# An antibody Fv against the acetyltransferase of bacterial pyruvate dehydrogenase

A phenylalanine, flanked by glycine and aspartate, marked the loop at the centre of this site. The target was a domain of the dihydrolipoyllysine-residue acetyltransferase component of a bacterial pyruvate dehydrogenase complex.

Target: MATTDVIMPQLGFDMEEGTIQRWLKQEGDHVERGEALAEVETEKVTLQVESYSTGTLTKIIKGEGETVPVGEKIGEIDEE

Starting Fv: VH: EVQLQQSGPELVKPGASVKVSCKASGYNFLVYALYWVKQNHGESLEWIAYILPLPTIAFYNQKFQGKATVTLDKSSSTAFMHLNSLTSEDSAVYYCARNTARDSFWGQGTLVTVSA VL: QAVVTQESALTTSPGETVTLTCRSSTGDIAELYTVNWVQEKPDHLFSGLIGVKSRRYPGVPARFSGSLTGDKAVLTITGAQTEDEAIYFCALSTQFTAVFGGGTKLTVL

The two are predicted to dock like this:
Amino acid sequence: MATTDVIMPQLGFDMEEGTIQRWLKQEGDHVERGEALAEVETEKVTLQVESYSTGTLTKIIKGEGETVPVGEKIGEIDEE
Amino acid sequence: EVQLQQSGPELVKPGASVKVSCKASGYNFLVYALYWVKQNHGESLEWIAYILPLPTIAFYNQKFQGKATVTLDKSSSTAFMHLNSLTSEDSAVYYCARNTARDSFWGQGTLVTVSA
Amino acid sequence: QAVVTQESALTTSPGETVTLTCRSSTGDIAELYTVNWVQEKPDHLFSGLIGVKSRRYPGVPARFSGSLTGDKAVLTITGAQTEDEAIYFCALSTQFTAVFGGGTKLTVL
């Protein structure tokens, strides 16, 4: 099994950070590639963070209400 | 380490279309947006579009709506820009760029020449 | 859409301090926009210099600094060097849009 990081993506020009509005999945949930994992508020919009891989969301590292820099880890997926 | 390698120069006739590629390496392609920029003959720059890889969403400068279409191939870490209905006004050098709060990388440019 | 204005050309000498300016027709730059400065050297070689909150990108010499006041963004080169001869663009961006200035050609003699 391989572990894949869930990363705060860049969702706009020169975006420094995003605020996690909510997680749409819980630790232990199965997730499919392309499935929405969390909602992130940027300065003007809320966008979804999607899974790159299929597997199990094993860790939520940054929770709801946390502001996280682009490129930092917010969770982990154990790949099937 | 980070590289944006663009496709080679294009010589095309008016009314044709062209597709410029930008292959990214050295970073997680799915985390960061890519920008497309036009450098006009007079050396001025115009932002054309940028594209988010995941979710895949493109945003356009209104001036280029209908002219440019940007897409990705996630499996090859390659971005594309398609320009349609070419005129002499579209003759320019086109760049892809990955610009974040932490770093900035530019492709080498793709010369597009529209000539009868 | 904003009009972003820069000096078209400036000349300086090695060792001199030179300032390049960037103005917006829509008003307060510091409140409305993120400012980026980009250098173009011969053969279409583009490099980012200054980004969010006037931070230098990695590898950019300390002689380059950025500042913002009201409707004006400033790039300062303290102790200009001959290799600083280039075209300098400012870009003003919001989350989803960006506008470039016309660029300043800096000659170092």
């Amino acid at each position: 099994m391989a572990t894949t990081d869930v990363i705060m993506p860049q969702l706009g020009f020169d975006m420094e950070e995003g605020t996690i509005q909510r997680w749409l999945k819980q630790e232990g949930d199965h997730v499919e590639r392309g499935e929405a994992l969390a909602e992130v508020e940027t300065e003007k919009v809320t966008l979804q963070v999607e899974s790159y891989s299929t597997g199990t969301l094993t860790k939520i590292i940054k929770g709801e209400g946390e502001t996280v820099p682009v490129g930092e880890k917010i969770g982990e997926i154990d790949e099937e | 380490e980070v590289q944006l390698q663009q496709s080679g120069p294009e010589l095309v006739k008016p009314g044709a279309s062209v597709k410029v590629s930008c292959k990214a390496s050295g970073y997680n392609f799915l985390v960061y947006a890519l920008y497309w920029v036009k450098q006009n003959h007079g050396e001025s720059l115009e932002w054309i579009a940028y594209i988010l890889p995941l979710p895949t969403i493109a945003f356009y400068n209104q001036k280029f709506q209908g002219k440019a279409t940007v897409t990705l191939d996630k499996s090859s870490s390659t971005a594309f820009m398609h320009l349609n209905s070419l005129t002499s006004e579209d003759s320019a050098v086109y760049y892809c760029a990955r610009n974040t709060a932490r770093d900035s990388f530019w492709g080498q440019g793709t010369l597009v020449t529209v000539s009868a | 859409q904003a009009v972003v204005t820069q000096e078209s050309a400036l000349t300086t000498s090695p060792g001199e301090t030179v300032t390049l300016t960037c103005r917006s027709s829509t008003g307060d730059i510091a409140e409305l926009y993120t400012v980026n400065w980009v250098q173009e050297k011969p053969d279409h070689l583009f490099s980012g210099l200054i980004g969010v909150k006037s931070r230098r990108y990695p590898g950019v010499p300390a002689r380059f600094s950025g500042s913002l006041t009201g409707d004006k963004a400033v790039l300062t080169i303290t102790g200009a060097q001959t290799e600083d001869e280039a075209i300098y663009f400012c870009a003003l961006s919001t989350q989803f849009t960006a506008v470039f200035g016309g660029g300043t050609k800096l000659t170092v003699l």

All structures and changes in binding were computed, not measured. Heavy- and light-chain residues carry H: and L:, while target residues have no prefix. Numbering is sequential along each chain. Each candidate was made from the running best and compared with it.

## The F13 loop and its acidic neighbours

On the prediction, L:N36->G made binding no different. This CDR-L1 asparagine had hydrogen-bonded to D14, whereas glycine made no lasting contact, so that bond appeared dispensable.

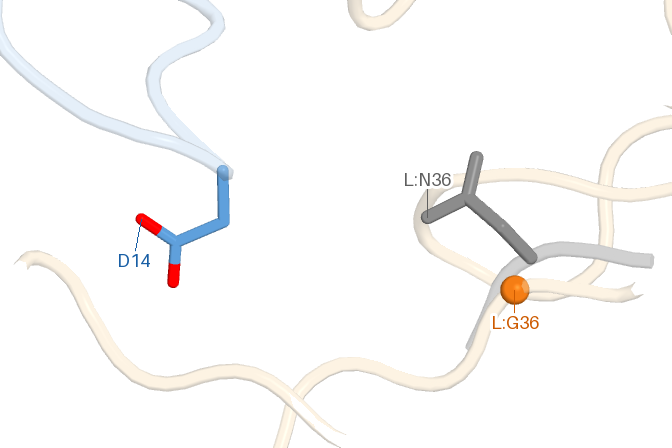
L:N36->G beside D14, with the old side chain gray, the new one orange and target residues blue. Only one of the repeated predictions is pictured each time, with dashes for its possible hydrogen bonds; the discussion ignores those that don't recur across predictions.

With L:R55->A and L:T94->Y, predicted binding weakened. Alanine removed a CDR-L2 salt bridge to E16, and the CDR-L3 tyrosine only grazed E43. L:Q95 also lost hydrogen bonds to T42 and the L11 backbone. Either the missing charge or the disturbed loop could have been responsible.

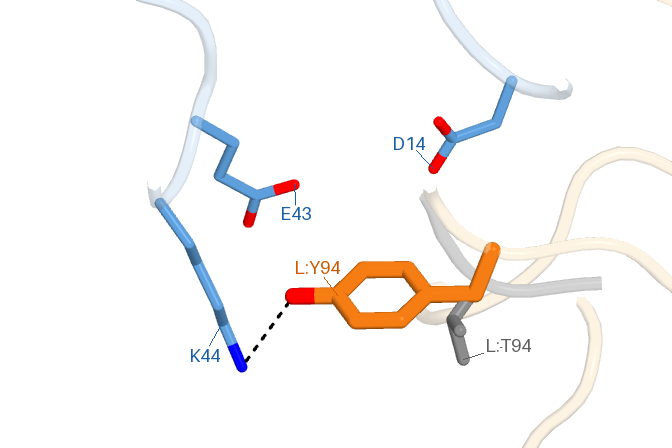
L:T94->Y with D14, E43 and K44.

The next candidate combined H:Y50->N and L:N36->K, with no real change in computed binding. The shorter CDR-H2 side chain kept F13 but lost G12, while lysine formed a salt bridge with D14 and bonded to the F13 backbone. Gain and loss may have cancelled.

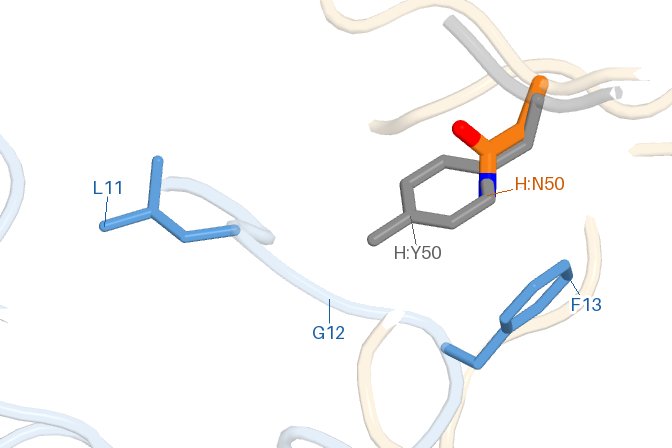
H:Y50->N with L11, G12 and F13.

## CDR-H1 along Q10

When the binder took on H:A33->G, its predicted engagement was greatly enhanced. The backbone hydrogen bond to Q10 remained, while H:Y32 settled against Q10, H:Y50 bonded to it and L:F96 reached G12. Removing the methyl perhaps let these neighbours close in. This candidate became the running best.

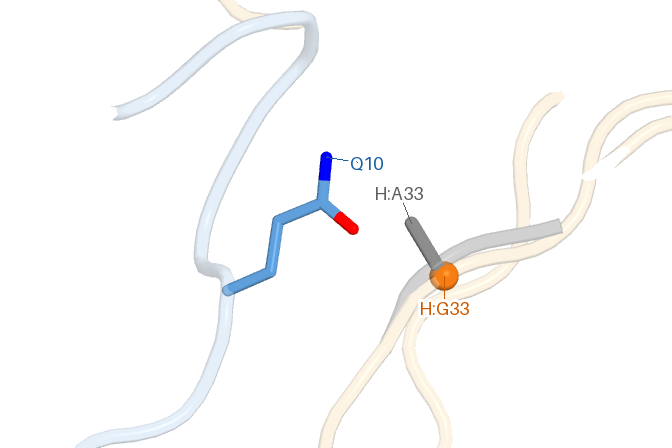
H:A33->G beside Q10.

For the H:Y32->R and H:Y35->R variant, modelled binding was far worse. The tyrosines had lain against Q10 and V70, and against F13, respectively. No reliable complex emerged, though charged arginines plausibly suited these uncharged surfaces poorly.

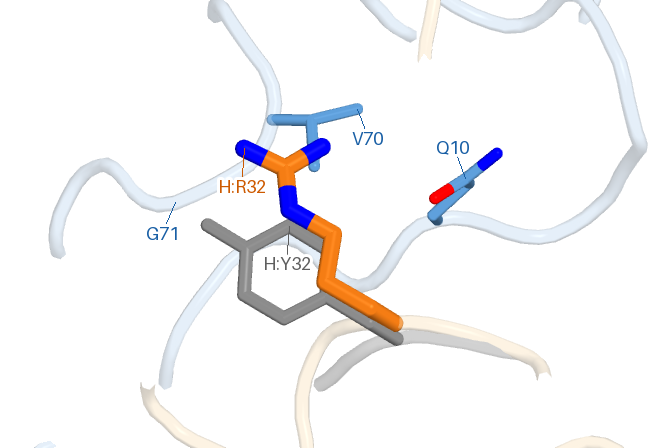
H:Y32->R with Q10, V70 and G71.

Following H:V31->Q and H:G33->R, the binder was expected to hold far less tightly. Both positions had made backbone bonds with Q10, and valine had covered I7. The new arrangement could not be placed with confidence, leaving crowding by arginine only a suspicion.

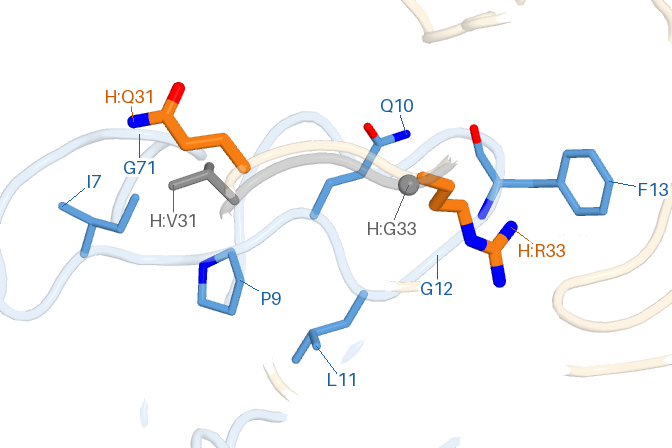
H:V31->Q and H:G33->R near I7, Q10 and F13.

## CDR-H2 and the surface toward Y52

The prediction for H:Y50->L with L:S93->K was stronger binding. Leucine gave up tyrosine's hydrogen bonds to Q10 and G12 but still covered G12 and F13. In CDR-L3, lysine stayed against F13 and replaced serine's hydrogen bond to D14 with a salt bridge, although H:N99 lost its own D14 bond. Lysine's greasy stem and charged tip seemed well matched to this aromatic-acidic pair. Both edits were carried forward, with neither tested alone.

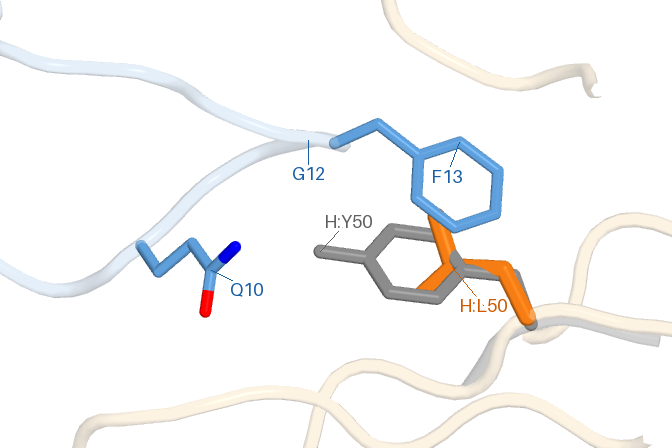
H:Y50->L with Q10, G12 and F13.

For H:L50->Y with H:P53->T, the computed binding was essentially unchanged. Tyrosine bonded to the G12 and F13 backbone, but the H:G33 bond to Q10 and the L:K93 salt bridge disappeared. Position H:53 stayed clear of the target with either residue. Leucine was retained, though it did not look essential.

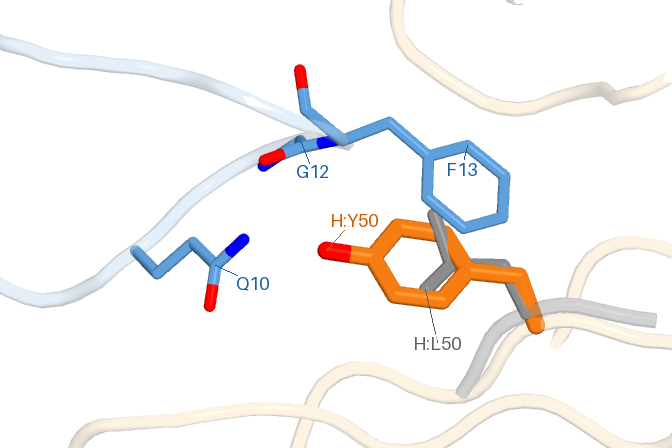
H:L50->Y with Q10, G12 and F13.

A single edit, H:L54->R, brought a predicted decline. Leucine had rested on E50 and Y52. Arginine kept Y52 and formed a salt bridge with E50, but it also approached the target's R33, and repulsion there may have outweighed the new pairing.

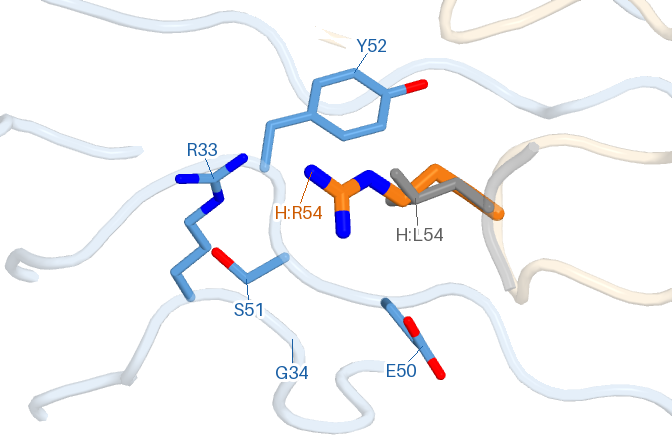
H:L54->R with the target's R33, E50 and Y52.

## The flanks of the central loop

With H:Y32->G, modelled engagement was impaired. The ring had spanned Q10 and V70, whereas glycine merely brushed Q10, and neighbouring H:G33 lost its backbone bond. New CDR-H3 contacts with Q10 and D14 did not compensate, suggesting that the ring both covered the target and steadied CDR-H1.

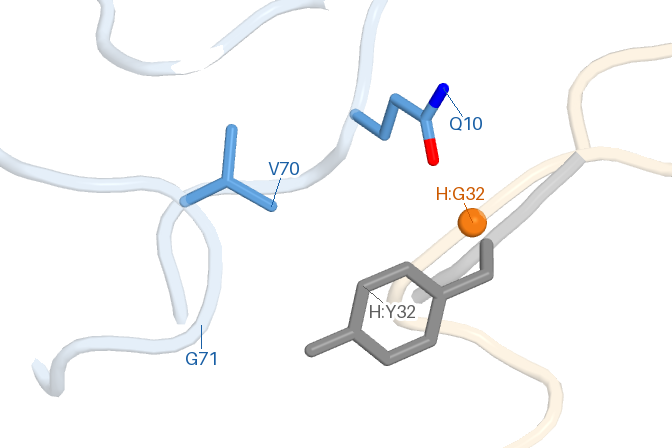
H:Y32->G with Q10, V70 and G71.

The L:Q95->L and L:F96->H variant was predicted to bind no differently. Leucine traded glutamine's hydrogen bonds to L11, T42 and K44 for packing against G12, T42, E43 and V45, keeping the backbone bond with F13. Histidine made the opposite trade, leaving G12, V45 and L47 to bond with the L11 backbone. The L:K93 salt bridge was lost, yet this flank apparently tolerated the exchange.

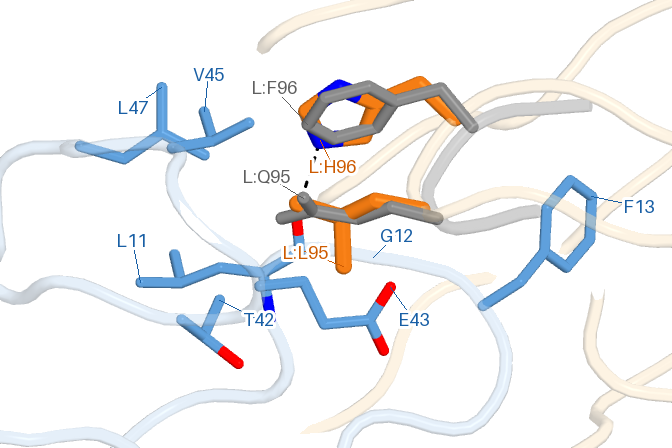
L:Q95->L and L:F96->H with L11, F13, T42 and V45.

After H:P55->Y and L:T94->V, expected binding fell sharply. Proline had sat against E50, and threonine had only skimmed F13. No trustworthy model of the complex resulted, so contacts could not explain the fall.

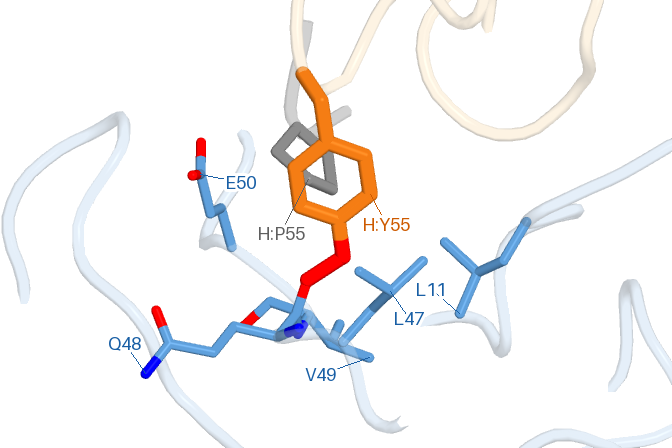
H:P55->Y with L11, Q48 and E50.

## CDR-H1 between I7 and Y52

By prediction, H:V31->Q with H:G33->A left binding about the same. Glutamine kept I7 and the backbone bond with Q10 while also reaching Y52. Alanine kept its own Q10 bond and added packing there. Since glutamine was tolerated here, arginine at H:33 became the likelier cause of the earlier collapse.

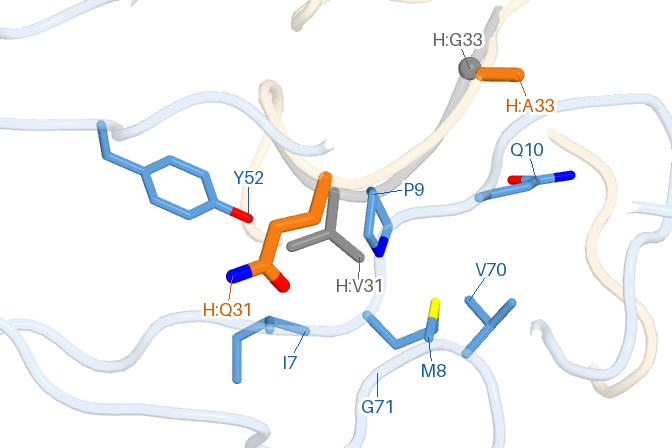
H:V31->Q and H:G33->A with I7, Q10 and Y52.

For H:L30->I with H:G33->A, the computed verdict was improved binding. Isoleucine lay against Y52 as leucine had, and framework residue H:K74 joined it. Alanine again touched Q10, while H:Y32 drew away from that residue. A better fit around Y52 was plausible, but isoleucine was never tested alone. The pair entered the running best, showing that glycine's earlier advantage depended on its surroundings.

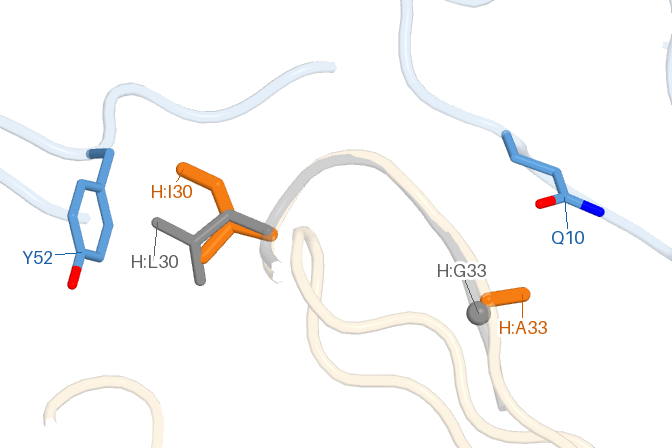
H:G33->A and H:L30->I with Q10 and Y52.

## Around E16, F13 and E50

The edits L:V52->I and L:T97->E produced no clear change in predicted binding. Isoleucine kept valine's contact with E16 but lost D14, and glutamate, like threonine, hardly reached F13. Neither difference seemed important.

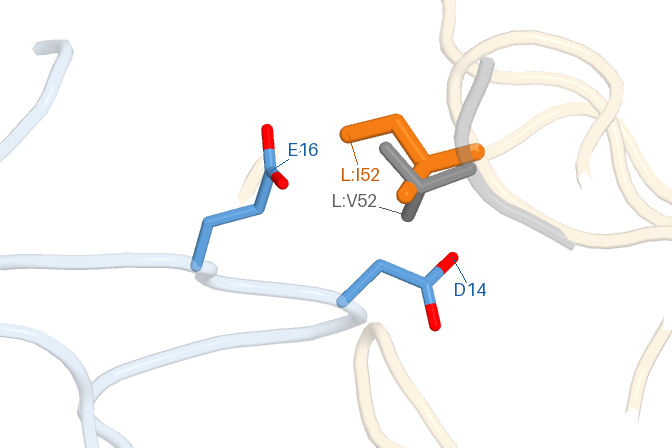
L:V52->I with D14 and E16.

When the binder took on H:Y35->V, modelled engagement was preserved. Valine still touched F13, and L:T34 replaced L:N36 in hydrogen-bonding to D14. A smaller hydrophobic side chain apparently sufficed on this side of the ring.

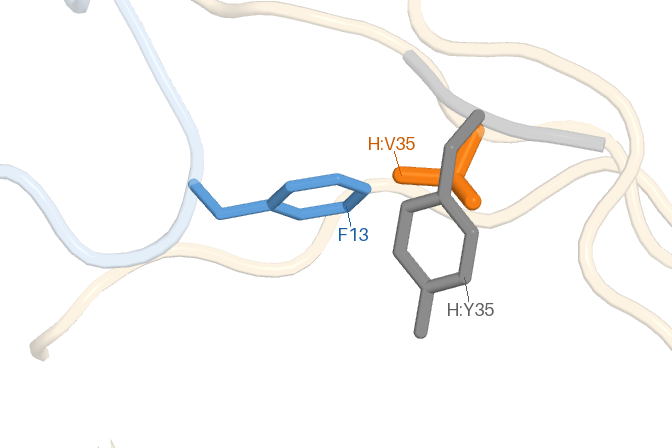
H:Y35->V beside F13.

The H:A33->F and L:V52->L variant was computed to bind worse. Leucine kept valine's contacts with D14 and E16. Phenylalanine spread across Q10, G12 and F13 but lost alanine's backbone bond, while H:L50 and L:F96 left G12 and the L:K93 salt bridge broke. The ring probably wedged the interface apart.

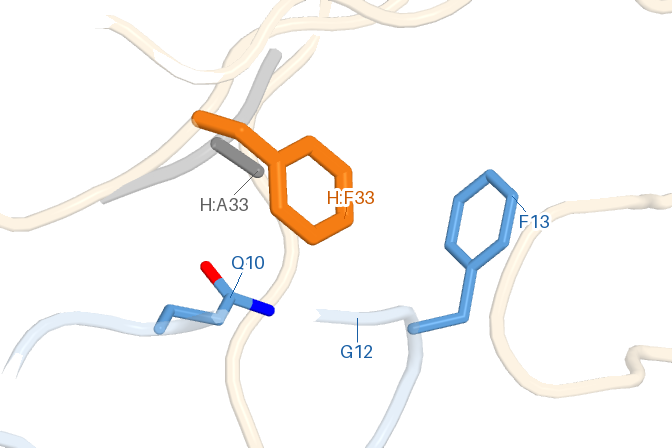
H:A33->F with Q10, G12 and F13.

Following H:Y32->N and H:P55->Y, the binder was predicted to hold much less tightly. Asparagine scarcely reached V70, which the old ring had covered. The new tyrosine added L11 and Q48 to proline's E50 contact and bonded to the Q48 backbone, but H:L54 left E50 and H:K74 left Y52. Either edit could have contributed, since shrinking H:Y32 and replacing this proline had each accompanied a decline before.

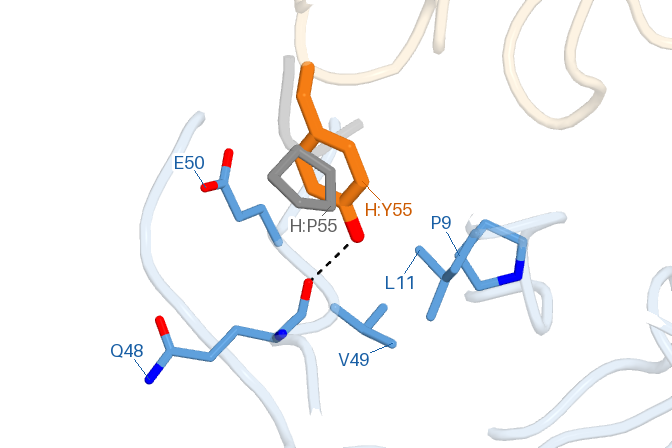
H:P55->Y with L11, Q48 and E50.

## What the target wanted

The best design carried H:L30->I, H:Y50->L and L:S93->K, with H:33 back at alanine. Its modelled interface was confident, and its predicted binding was far better than at the start.

Best design: VH: EVQLQQSGPELVKPGASVKVSCKASGYNFIVYALYWVKQNHGESLEWIALILPLPTIAFYNQKFQGKATVTLDKSSSTAFMHLNSLTSEDSAVYYCARNTARDSFWGQGTLVTVSA VL: QAVVTQESALTTSPGETVTLTCRSSTGDIAELYTVNWVQEKPDHLFSGLIGVKSRRYPGVPARFSGSLTGDKAVLTITGAQTEDEAIYFCALKTQFTAVFGGGTKLTVL

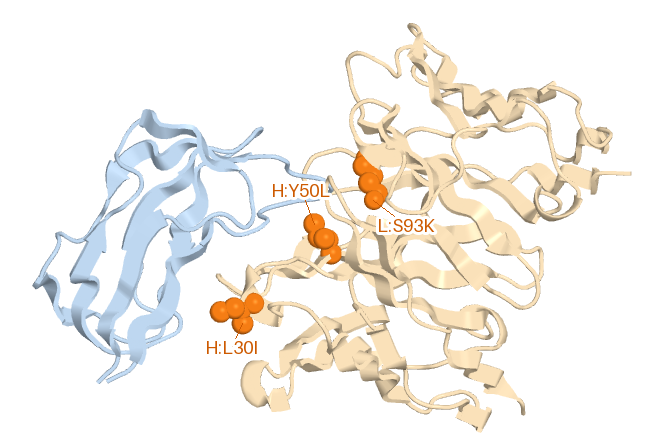
The final complex, with the target pale blue, the binder pale orange and side chains that differ from the start as orange spheres.

The predictions favored enclosing F13 with hydrophobic surfaces from H:35, H:W47, H:50 and CDR-L3, with some freedom of size at H:35 and H:50. Along Q10, they favored backbone bonds from H:31 and H:33, glycine or alanine at H:33, and tyrosine at H:32 to cover V70. Toward E50 and Y52, the preferred set was H:I30, H:L54 and H:P55.

Positive charge appeared to suit the acidic side, with L:K93 facing D14 and L:K53 and L:R55 facing E16, although no candidate isolated those contributions. The predictions argued against arginine at H:54, near the target's R33, and against stripping H:32 of its ring. On the evidence of paired edits, they also disfavored bulk at H:33 and tyrosine at H:55. New contacts tended not to pay when established ones around them were displaced.